The starting design was a 68-residue minibinder that laid its second and third helices across the strands and loops of a bacterial lipid/polyisoprenoid-binding YceI-like domain-containing protein.

Target sequence: MKIRDHIDMKGRLRLLLFDRAGNPAGQFASDNDIVLTGRDLVAKQFTGQKIDPISHLAVGISNDANEPTAKTSLDKEIFRKPINEVDPEADIVEANGRMRVTITTDLDFLEGNGALTEAGLFNAEADGVMYNRVVFPAVNKTEDFKLTLVWEILF

Starting binder sequence: SVEDLFAALDALAENADTPEGRAALWPKFSELNSLFNRYKERYGENADPKTVRLFQKKLLRYVRVLFR

Predicted structure:
């Protein structure tokens, strides 16, 4: 058992494209570390600070991966949307001695279109605290596709 | 009915360990996914939040099985 696995908070984002008929049209997955502001948010919430929980997912068009844990925002955010409701029984489960939270968002056919290269979780509709960010090869979202983002966070 | 579609999907998901089971699940999943798309297009901001959450929960369950 690696000690590193017990102390690191990690994320895995899956991007799933579906066409208008509901058929799969592509997928991508990437792992990420939690950024410093996300670690700060968790530490403050754990000690009873009144800080809003993660509530929104944003996507953007910058592929700048420099200083990945020091980023506090997306570089070129183009769209932000509330996350789908989290079901505590289904979406917060134990896996291999860790707690796994699943956060999902659906960008509908007219939402968030562009050459998407970054995504992040935030605790506000605008600005707010970024919990994590991932940079990925361009996913060309157009009005022909719905994009489902599935973000699994290990604690 | 939507309830019948959910029941069919749940039954197929129980057998999705095999390629044959997943192949049977895909068309029904796409049917549900398409139905949800049409529901959202028809009702927009007037969509019933409980119905939206139900579709999202069901679709996520099948996504987990299909996209392991």
């Amino acid at each position: 058992m690696k000690i590193r696995d017990h102390i690191d908070m990690k994320g895995r984002l899956r991007l799933l494209l579906f066409d208008r008929a509901g058929n799969p049209a592509g997928q991508f997955a990437s792992d990420n570390d939690i950024v410093l502001t996300g670690r700060d948010l968790v530490a403050k919430q754990f000690t009873g600070q009144k800080i809003d929980p993660i509530s929104h997912l944003a996507v953007g068009i910058s592929n700048d991966a420099n200083e990945p844990t020091a980023k506090t925002s997306l570089d070129k955010e183009i769209f932000r949307k509330p996350i789908n409701e989290v079901d505590p029984e289904a979406d917060i489960v134990e896996a291999n001695g860790r707690m796994r939270v699943t956060i999902t968002t659906d960008l509908d056919f007219l939402e968030g279109n562009g050459a998407l290269t970054e995504a992040g979780l935030f605790n506000a509709e605008a600005d707010g605290v970024m919990y994590n960010r991932v940079v990925f090869p361009a996913v060309n979202k157009t009005e022909d596709f719905k994009l489902t983002l599935v973000w699994e966070i290990l604690f | 009915s939507v309830e019948d579609l959910f029941a069919a999907l749940d039954a197929l998901a129980e057998n999705a360990d095999t390629p044959e089971g997943r192949a049977a699940l895909w068309p029904k999943f796409s049917e549900l996914n398409s139905l949800f798309n049409r529901y959202k297009e028809r009702y927009g901001e007037n969509a019933d939040p409980k119905t939206v959450r139900l579709f999202q929960k069901k679709l996520l369950r099948y996504v987990r099985v299909l996209f392991r």

All structures were predicted, and each effect on binding was computed from them rather than measured.

On helix 2, Trp26 and Phe29 rested against target Pro24 and Phe18, Ser30 and Asn33 hydrogen-bonded to the target loop at Gly22, and Lys40 paired with target Asp108. On helix 3, Arg53, Lys57 and Arg64 formed salt bridges with target Glu85, Asp87 and Asp91, while Leu60, Val63 and Phe67 covered the target's strands. Each round mutated the best design so far, called the reference.

Round 1 changed arginine 53 to lysine, valine 63 to phenylalanine and phenylalanine 67 to tyrosine. The combination was predicted to be damaging. Phe63 reached beyond target Leu16 to Thr148 and Val150, but Tyr67 lost target Phe18, Gln27 and Arg14, and Lys53 gave up the salt bridge to target Glu85. The extra packing apparently could not repay these losses.

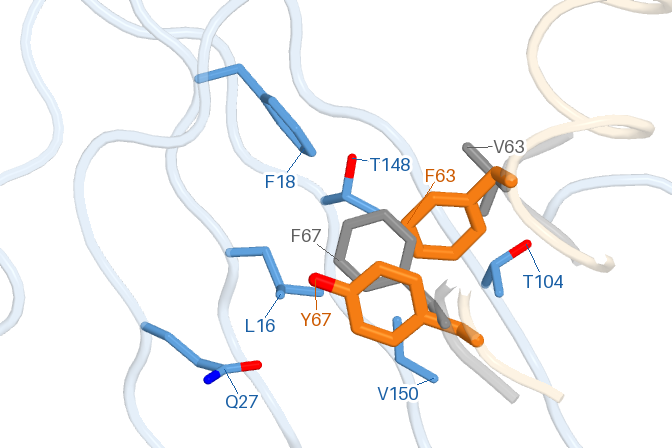
Phenylalanine 67 to tyrosine and valine 63 to phenylalanine near target Leu16, Phe18 and Val150, with old side chains gray, new ones orange and target residues blue. Throughout, dashed lines are the polar contacts of just the one model drawn; only those that persist from model to model count as bonds in the text.

Round 2 combined lysine 40 to glutamate, leucine 60 to histidine and phenylalanine 67 to proline, and was also predicted to be damaging. Glu40 paired with target Lys146 but faced the like charge of target Asp108, the lysine's former partner. His60 exchanged packing on target Thr102 and Thr104 for hydrogen bonds to target Asn84 and Asp106. Pro67, a poor helix former, no longer reached target Phe18 or Gln27.

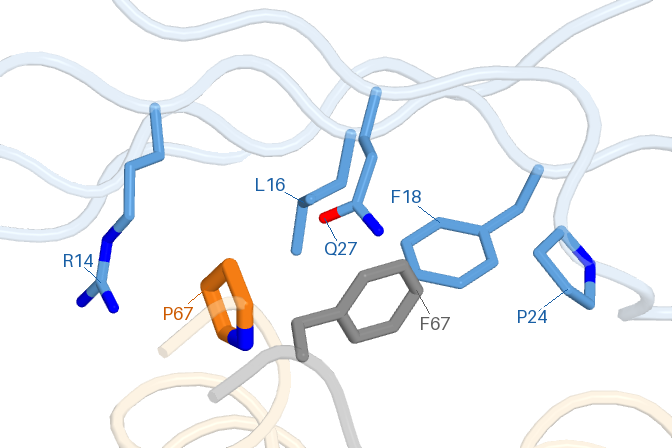
Phenylalanine 67 to proline beside target Arg14, Leu16 and Phe18.

In round 3, phenylalanine 29 to tyrosine and arginine 68 to leucine had a damaging predicted effect. Tyr29 stayed against target Phe18, and Leu68 settled on target Arg14 and Val150, where the arginine had made little contact. These contacts did not explain the outcome.

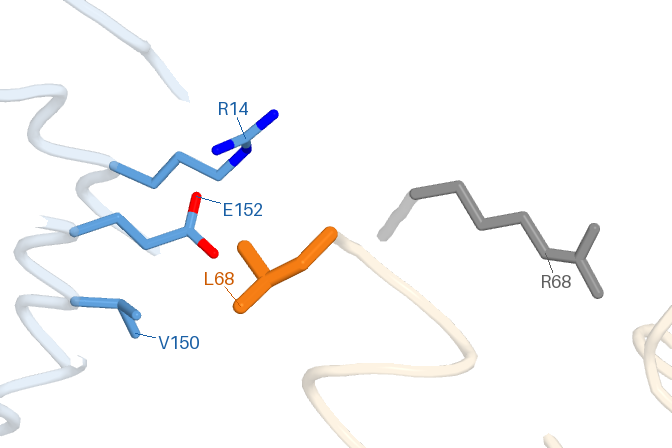
Arginine 68 to leucine near target Arg14, Val150 and Glu152.

Round 4 tried lysine 40 to phenylalanine and arginine 64 to glutamine. The pair was predicted to be severely damaging, and the binder could not be placed reliably. The original residues had formed salt bridges with target Asp108 and Asp91, so neutral replacements may have loosened both helices at once.

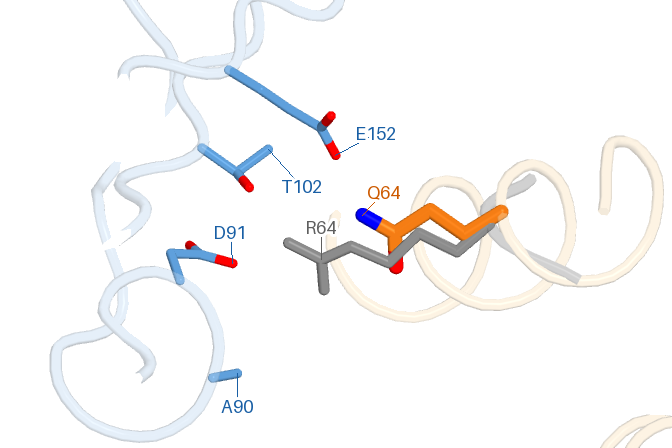
Arginine 64 to glutamine, overlaid on the reference pose near target Asp91 and Thr102.

Serine 30 to glycine and arginine 64 to glutamate followed in round 5, with a strongly damaging prediction. No dependable binding arrangement emerged. Glycine lacks the hydroxyl that Ser30 had offered target Gly22 and Asn23, and it tends to weaken helices. Glutamate would also bring a negative charge toward target Asp91.

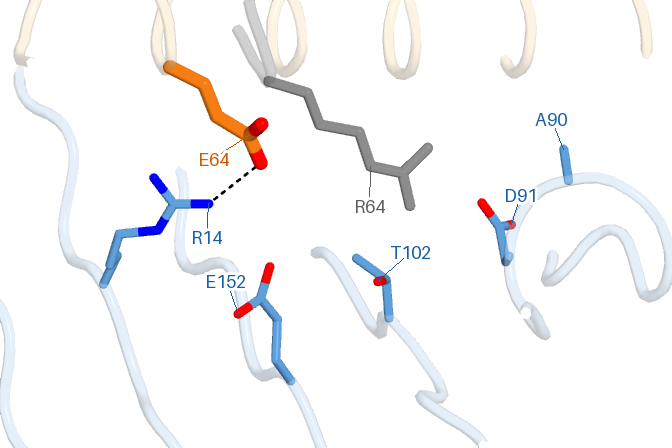
Arginine 64 to glutamate with target Asp91, Thr102 and Glu152.

Round 6 mutated serine 34 to alanine, phenylalanine 36 to histidine and arginine 64 to glutamate. This set was predicted to be damaging. Glu64 lost target Asp91 and Thr102 and lay near the like charge of target Glu152. Ala34 loosened the contact with target Ala21, while position 36 remained at the fringe of target Lys146. Since the same charge reversal appeared in round 5, the glycine may have deepened that larger loss.

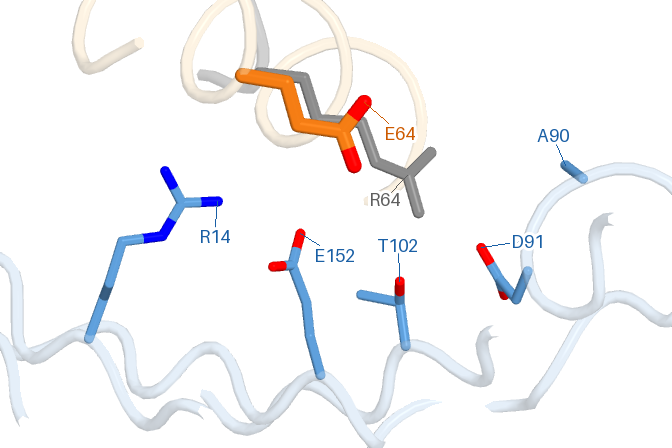
Arginine 64 to glutamate among target Arg14, Asp91 and Glu152.

For round 7, the mutations were asparagine 33 to glutamine, arginine 64 to leucine and phenylalanine 67 to leucine. Together they were predicted to be highly damaging, leaving the binder's position uncertain. Leu64 could not replace the salt bridge to target Asp91, a plausible cause, although this round could not separate the mutations.

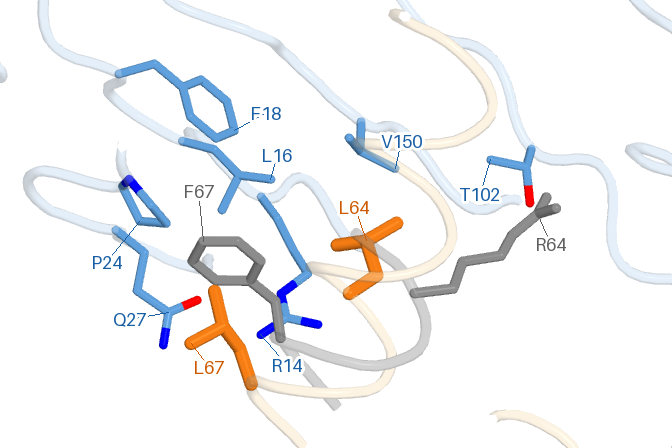
Phenylalanine 67 to leucine and arginine 64 to leucine near target Leu16, Phe18 and Thr102.

Round 8 introduced serine 30 to alanine, asparagine 33 to leucine and valine 63 to alanine. The predicted effect was severely damaging, with no trustworthy model of the complex. Nonpolar side chains at 30 and 33 could not reproduce the hydrogen bonds to target Gly22, Asn23 and Lys146, and Ala63 had less surface to offer target Leu16.

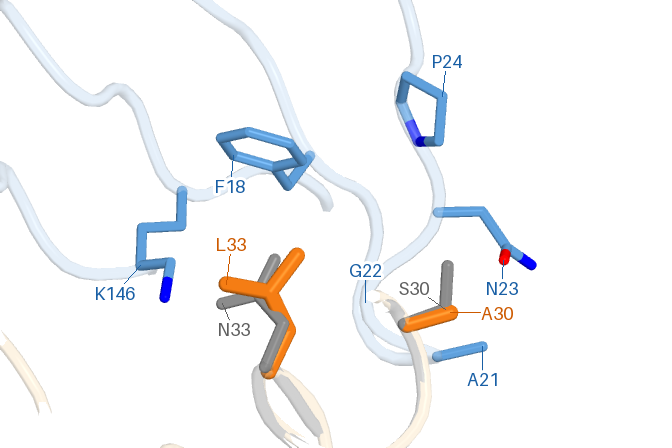
Asparagine 33 to leucine and serine 30 to alanine, overlaid on the reference pose by target Gly22, Asn23 and Lys146.

Asparagine 33 to arginine, valine 63 to asparagine and phenylalanine 67 to leucine made up round 9 and were predicted to be very damaging. The binder sat differently. Arg33 left target Gly22 and Lys146 for Asp91 and Thr104, while Asn63 and Leu67 moved from target Leu16 to Val93. New contacts can thus signal a displaced binder rather than a better fit.

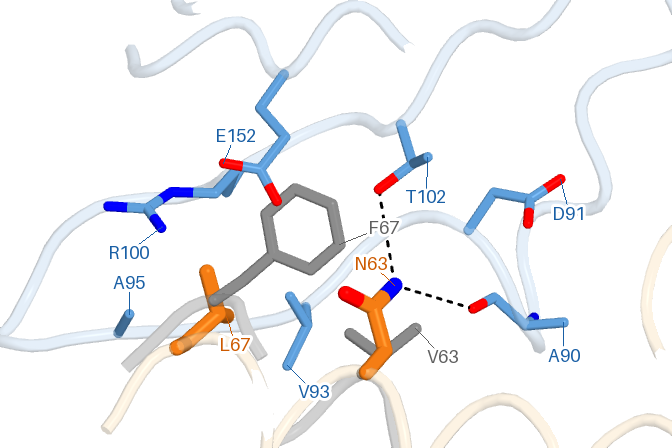
Phenylalanine 67 to leucine and valine 63 to asparagine near target Ala90, Val93 and Arg100, with the old binder superimposed.

Round 10 changed asparagine 37 to histidine, lysine 40 to arginine and phenylalanine 67 to tyrosine. The prediction was strongly damaging. The original residues had engaged target Phe109, Lys146, Asp108 and the patch around Leu16, but the variant's placement was too uncertain to show what these fairly conservative mutations had disturbed.

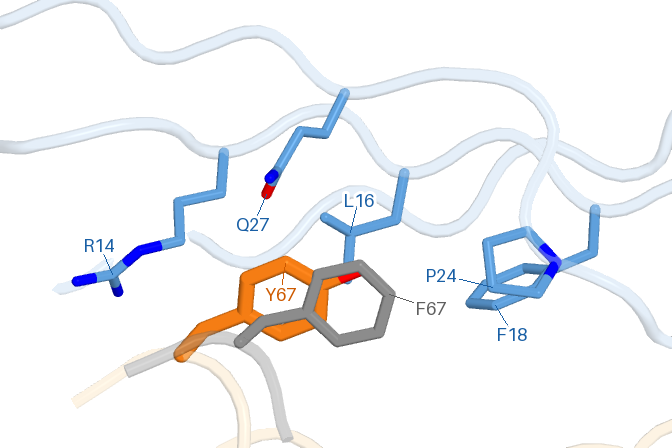
Phenylalanine 67 to tyrosine beside target Leu16, Phe18 and Gln27.

In round 11 came arginine 53 to phenylalanine, glutamine 56 to leucine and lysine 57 to glutamate. These were predicted to be severely damaging, and the binder found no convincing position. The replaced residues had made polar contacts with target Glu85, Asn84 and Asp87. Hydrophobic groups and a negative charge probably suited that acidic loop poorly.

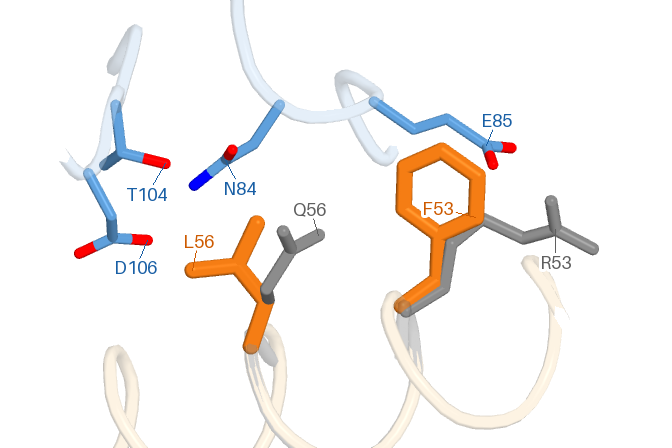
Glutamine 56 to leucine and arginine 53 to phenylalanine, overlaid on the reference pose near target Asn84 and Glu85.

Round 12 paired glutamine 56 to lysine with arginine 64 to lysine, for a damaging predicted result. Lys56 lost the hydrogen bond to target Asn84. Lys64 kept the salt bridge to target Asp91 but let go of target Thr102, and the bridges to target Glu85 and Asp87 disappeared. Positive charge alone seemed insufficient, perhaps because arginine's broad tip offers more ways to hydrogen-bond.

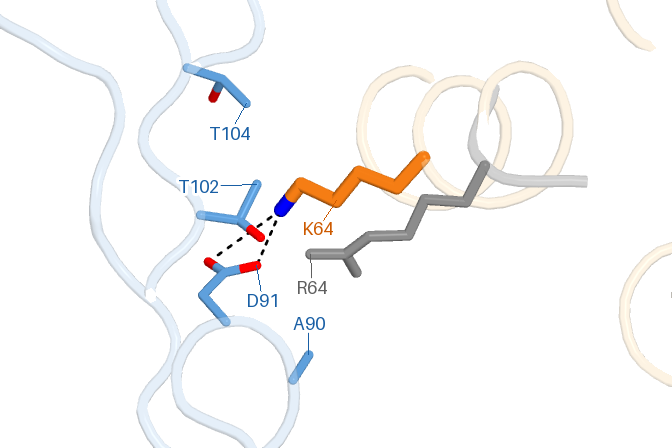
Arginine 64 to lysine beside target Asp91 and Thr102.

Serine 30 to alanine and leucine 60 to serine, tested in round 13, were predicted to be damaging. Ala30 only grazed target Gly22 and Asn23, where serine had made hydrogen bonds. Ser60 scarcely reached target Asn84 and Thr104 and was probably too small to replace the leucine's packing.

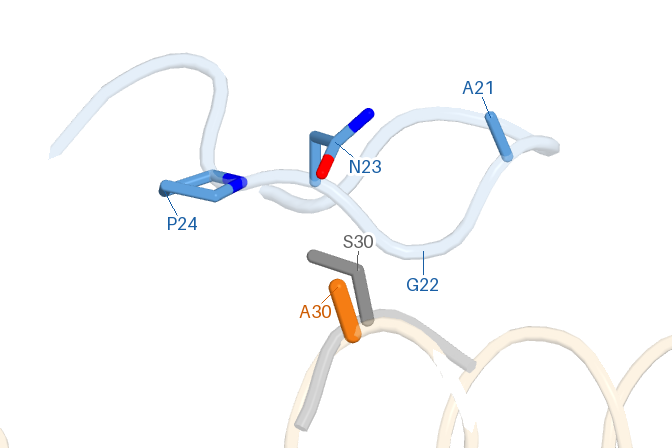
Serine 30 to alanine by target Ala21, Gly22 and Asn23.

Round 14 changed lysine 57 to arginine and phenylalanine 67 to leucine. The pair was predicted to be advantageous, and both mutations entered the reference. Arg57 bridged to target Asp91 instead of Asp87, while binder Arg64 lost its own bridge to that aspartate. Leu67 kept target Leu16 but gave up the ring's other contacts. On helix 2, Asn37 gained a hydrogen bond to the backbone of target Arg20 and packing against target Lys146. The binder may have settled better overall, but neither mutation could be credited alone. Leu67 had also appeared, with other partners, in the large losses of rounds 7 and 9.

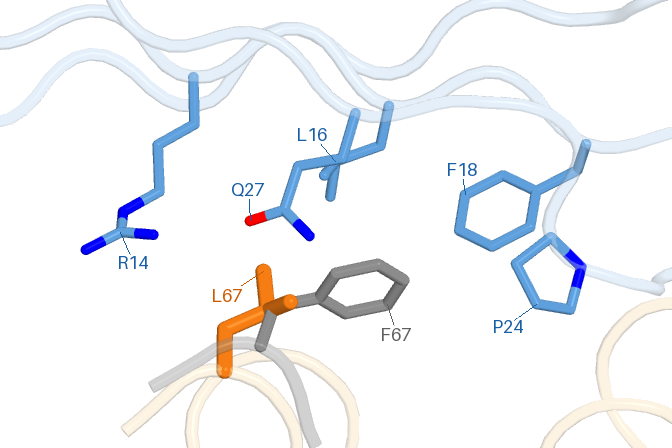
Phenylalanine 67 to leucine near target Arg14, Leu16 and Phe18.

From this reference, round 15 mutated phenylalanine 29 to valine and asparagine 33 to valine. The predicted effect was highly damaging. Val29 fell short of target Phe18. Val33 touched that ring but lost the hydrogen bonds to target Gly22 and Lys146, and binder Ser30 parted from target Asn23. Packing at 33 apparently could not compensate, and valine's low helix preference may have added to the cost.

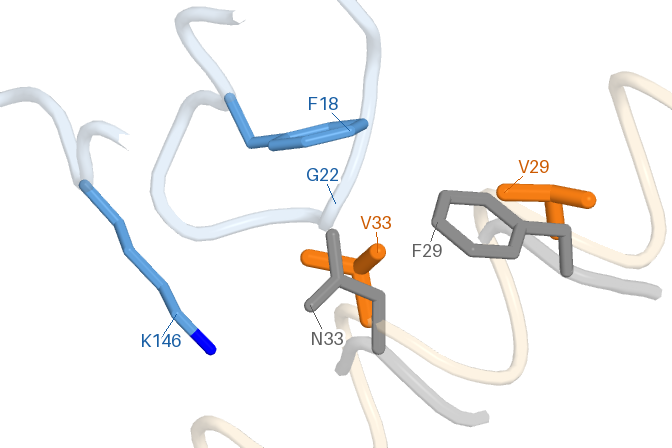
Asparagine 33 to valine and phenylalanine 29 to valine with target Phe18, Gly22 and Lys146.

Round 16 brought asparagine 33 to glutamine, threonine 51 to leucine and leucine 60 to threonine. Predicted to be advantageous, the whole set was carried into the reference. Gln33, longer by a methylene, kept the hydrogen bonds to target Gly22 and Lys146 while also leaning on target Phe18. Leu60 had by then rested on target Val150, whereas Thr60 hydrogen-bonded to target Asn84 and lay against target Thr104. Leu51 made no lasting target contact, like the threonine before it. Combining polar bonds with packing at 33 and 60 plausibly helped, although no mutation was tested alone.

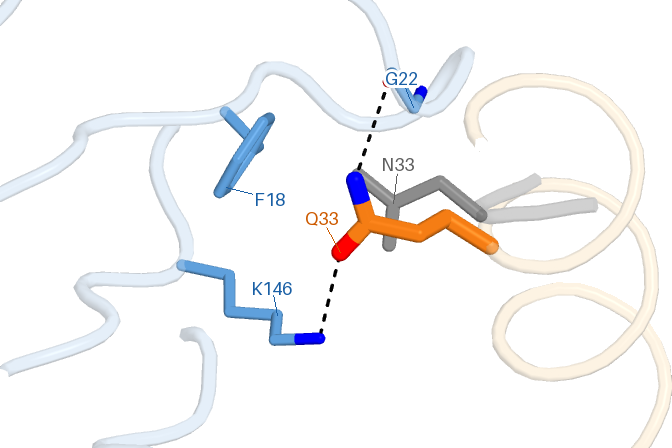
Asparagine 33 to glutamine beside target Phe18, Gly22 and Lys146.

Serine 34 to alanine and asparagine 37 to glutamine, in round 17, were predicted to be damaging. Ala34 drew away from target Ala21, as in round 6. Gln37 stayed on target Phe109 but lost the hydrogen bond to the backbone of target Arg20, suggesting that the shorter amide fitted here better.

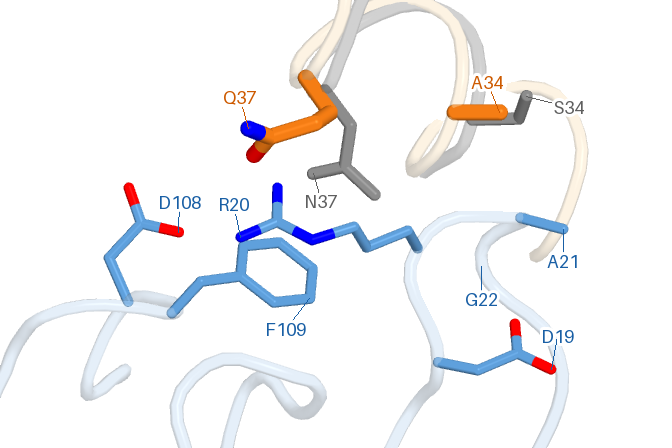
Asparagine 37 to glutamine and serine 34 to alanine near target Arg20, Ala21 and Phe109.

Round 18 combined glutamine 33 to lysine, arginine 64 to alanine and leucine 67 to valine, with a severely damaging prediction. Lys33 found a salt bridge with target Asp106 but lost the hydrogen bonds to target Gly22 and Lys146. In the reference, Arg64 had regained target Asp91 and lay against target Ala90 and Thr102, almost all of which alanine surrendered. Val67 no longer reached target Val150. The new charge pair was apparently poor compensation.

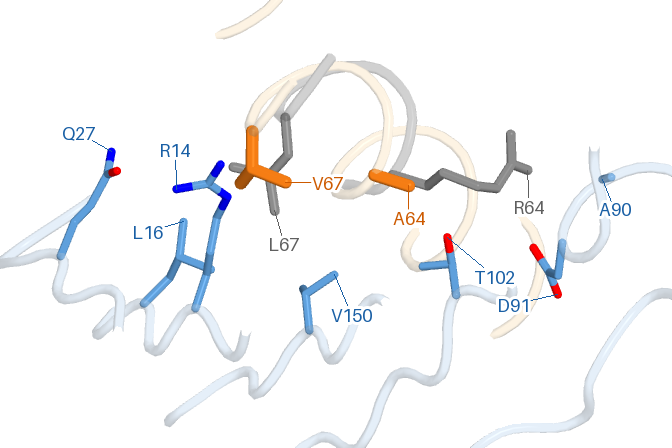
Leucine 67 to valine and arginine 64 to alanine near target Leu16, Asp91, Thr102 and Val150.

Round 19 changed serine 30 to methionine and glutamine 33 to tyrosine. The pair was predicted to be very damaging, and no reliable complex emerged. These bulkier side chains may have crowded the target loop at Gly22 and Asn23, where the originals had made hydrogen bonds.

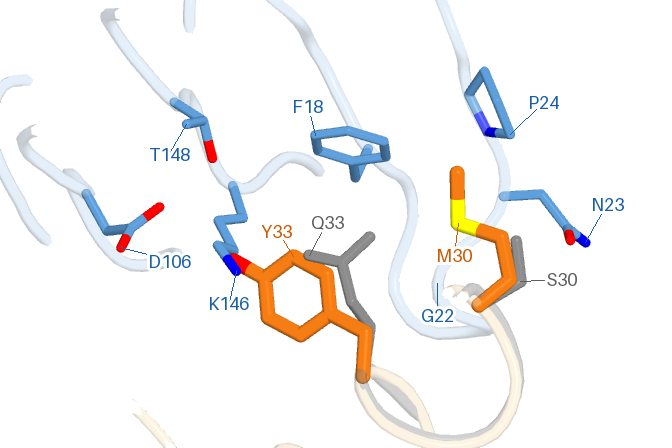
Glutamine 33 to tyrosine and serine 30 to methionine, overlaid on the reference pose by target Phe18, Gly22 and Asn23.

The best design was the reference from round 16. It carried asparagine 33 to glutamine, threonine 51 to leucine, lysine 57 to arginine, leucine 60 to threonine and phenylalanine 67 to leucine. Together these were predicted to be strongly advantageous over the start, with a confidently modelled interface.

Final binder sequence: SVEDLFAALDALAENADTPEGRAALWPKFSELQSLFNRYKERYGENADPKLVRLFQRKLTRYVRVLLR

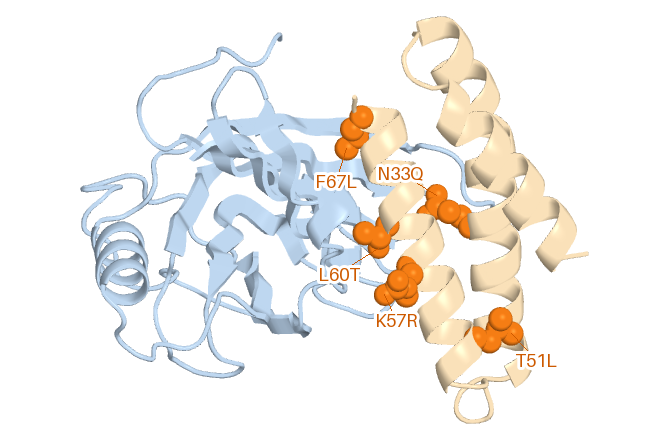
The whole final complex, with the target pale blue, the binder pale orange and side chains that differ from the start as orange spheres.

On helix 2, the predictions favored aromatic Trp26 and Phe29 against target Phe18, followed by closely fitted polar side chains. Ser30, Ser34 and Asn37 tracked the target loop from Arg20 to Asn23, and Lys40 paired with target Asp108. Position 33 did best with a neutral amide linking target Gly22 and Lys146, and glutamine also reached target Phe18.

On helix 3, they favored arginines at 53, 57 and 64 facing the acidic surface. In the final model, Arg53 paired with target Glu85, Arg57 rested against that same residue, and Arg64 bridged to target Asp91. Polar Gln56 and Thr60 met target Asn84, while medium-sized hydrophobic Val63 and Leu67 covered the strands around target Leu16, Thr148 and Val150.

The predictions disfavored variants that replaced Arg64 or Ser30, abandoned the amide at 33, reversed charges facing acidic residues, or put tyrosine or proline at 67. Because every round combined mutations, these preferences remained inferences, firmest where a pattern recurred with different partners. Overall, the models favored added packing that preserved the hydrogen bonds to the target's loop at Gly22 and kept arginines beside its acidic patch.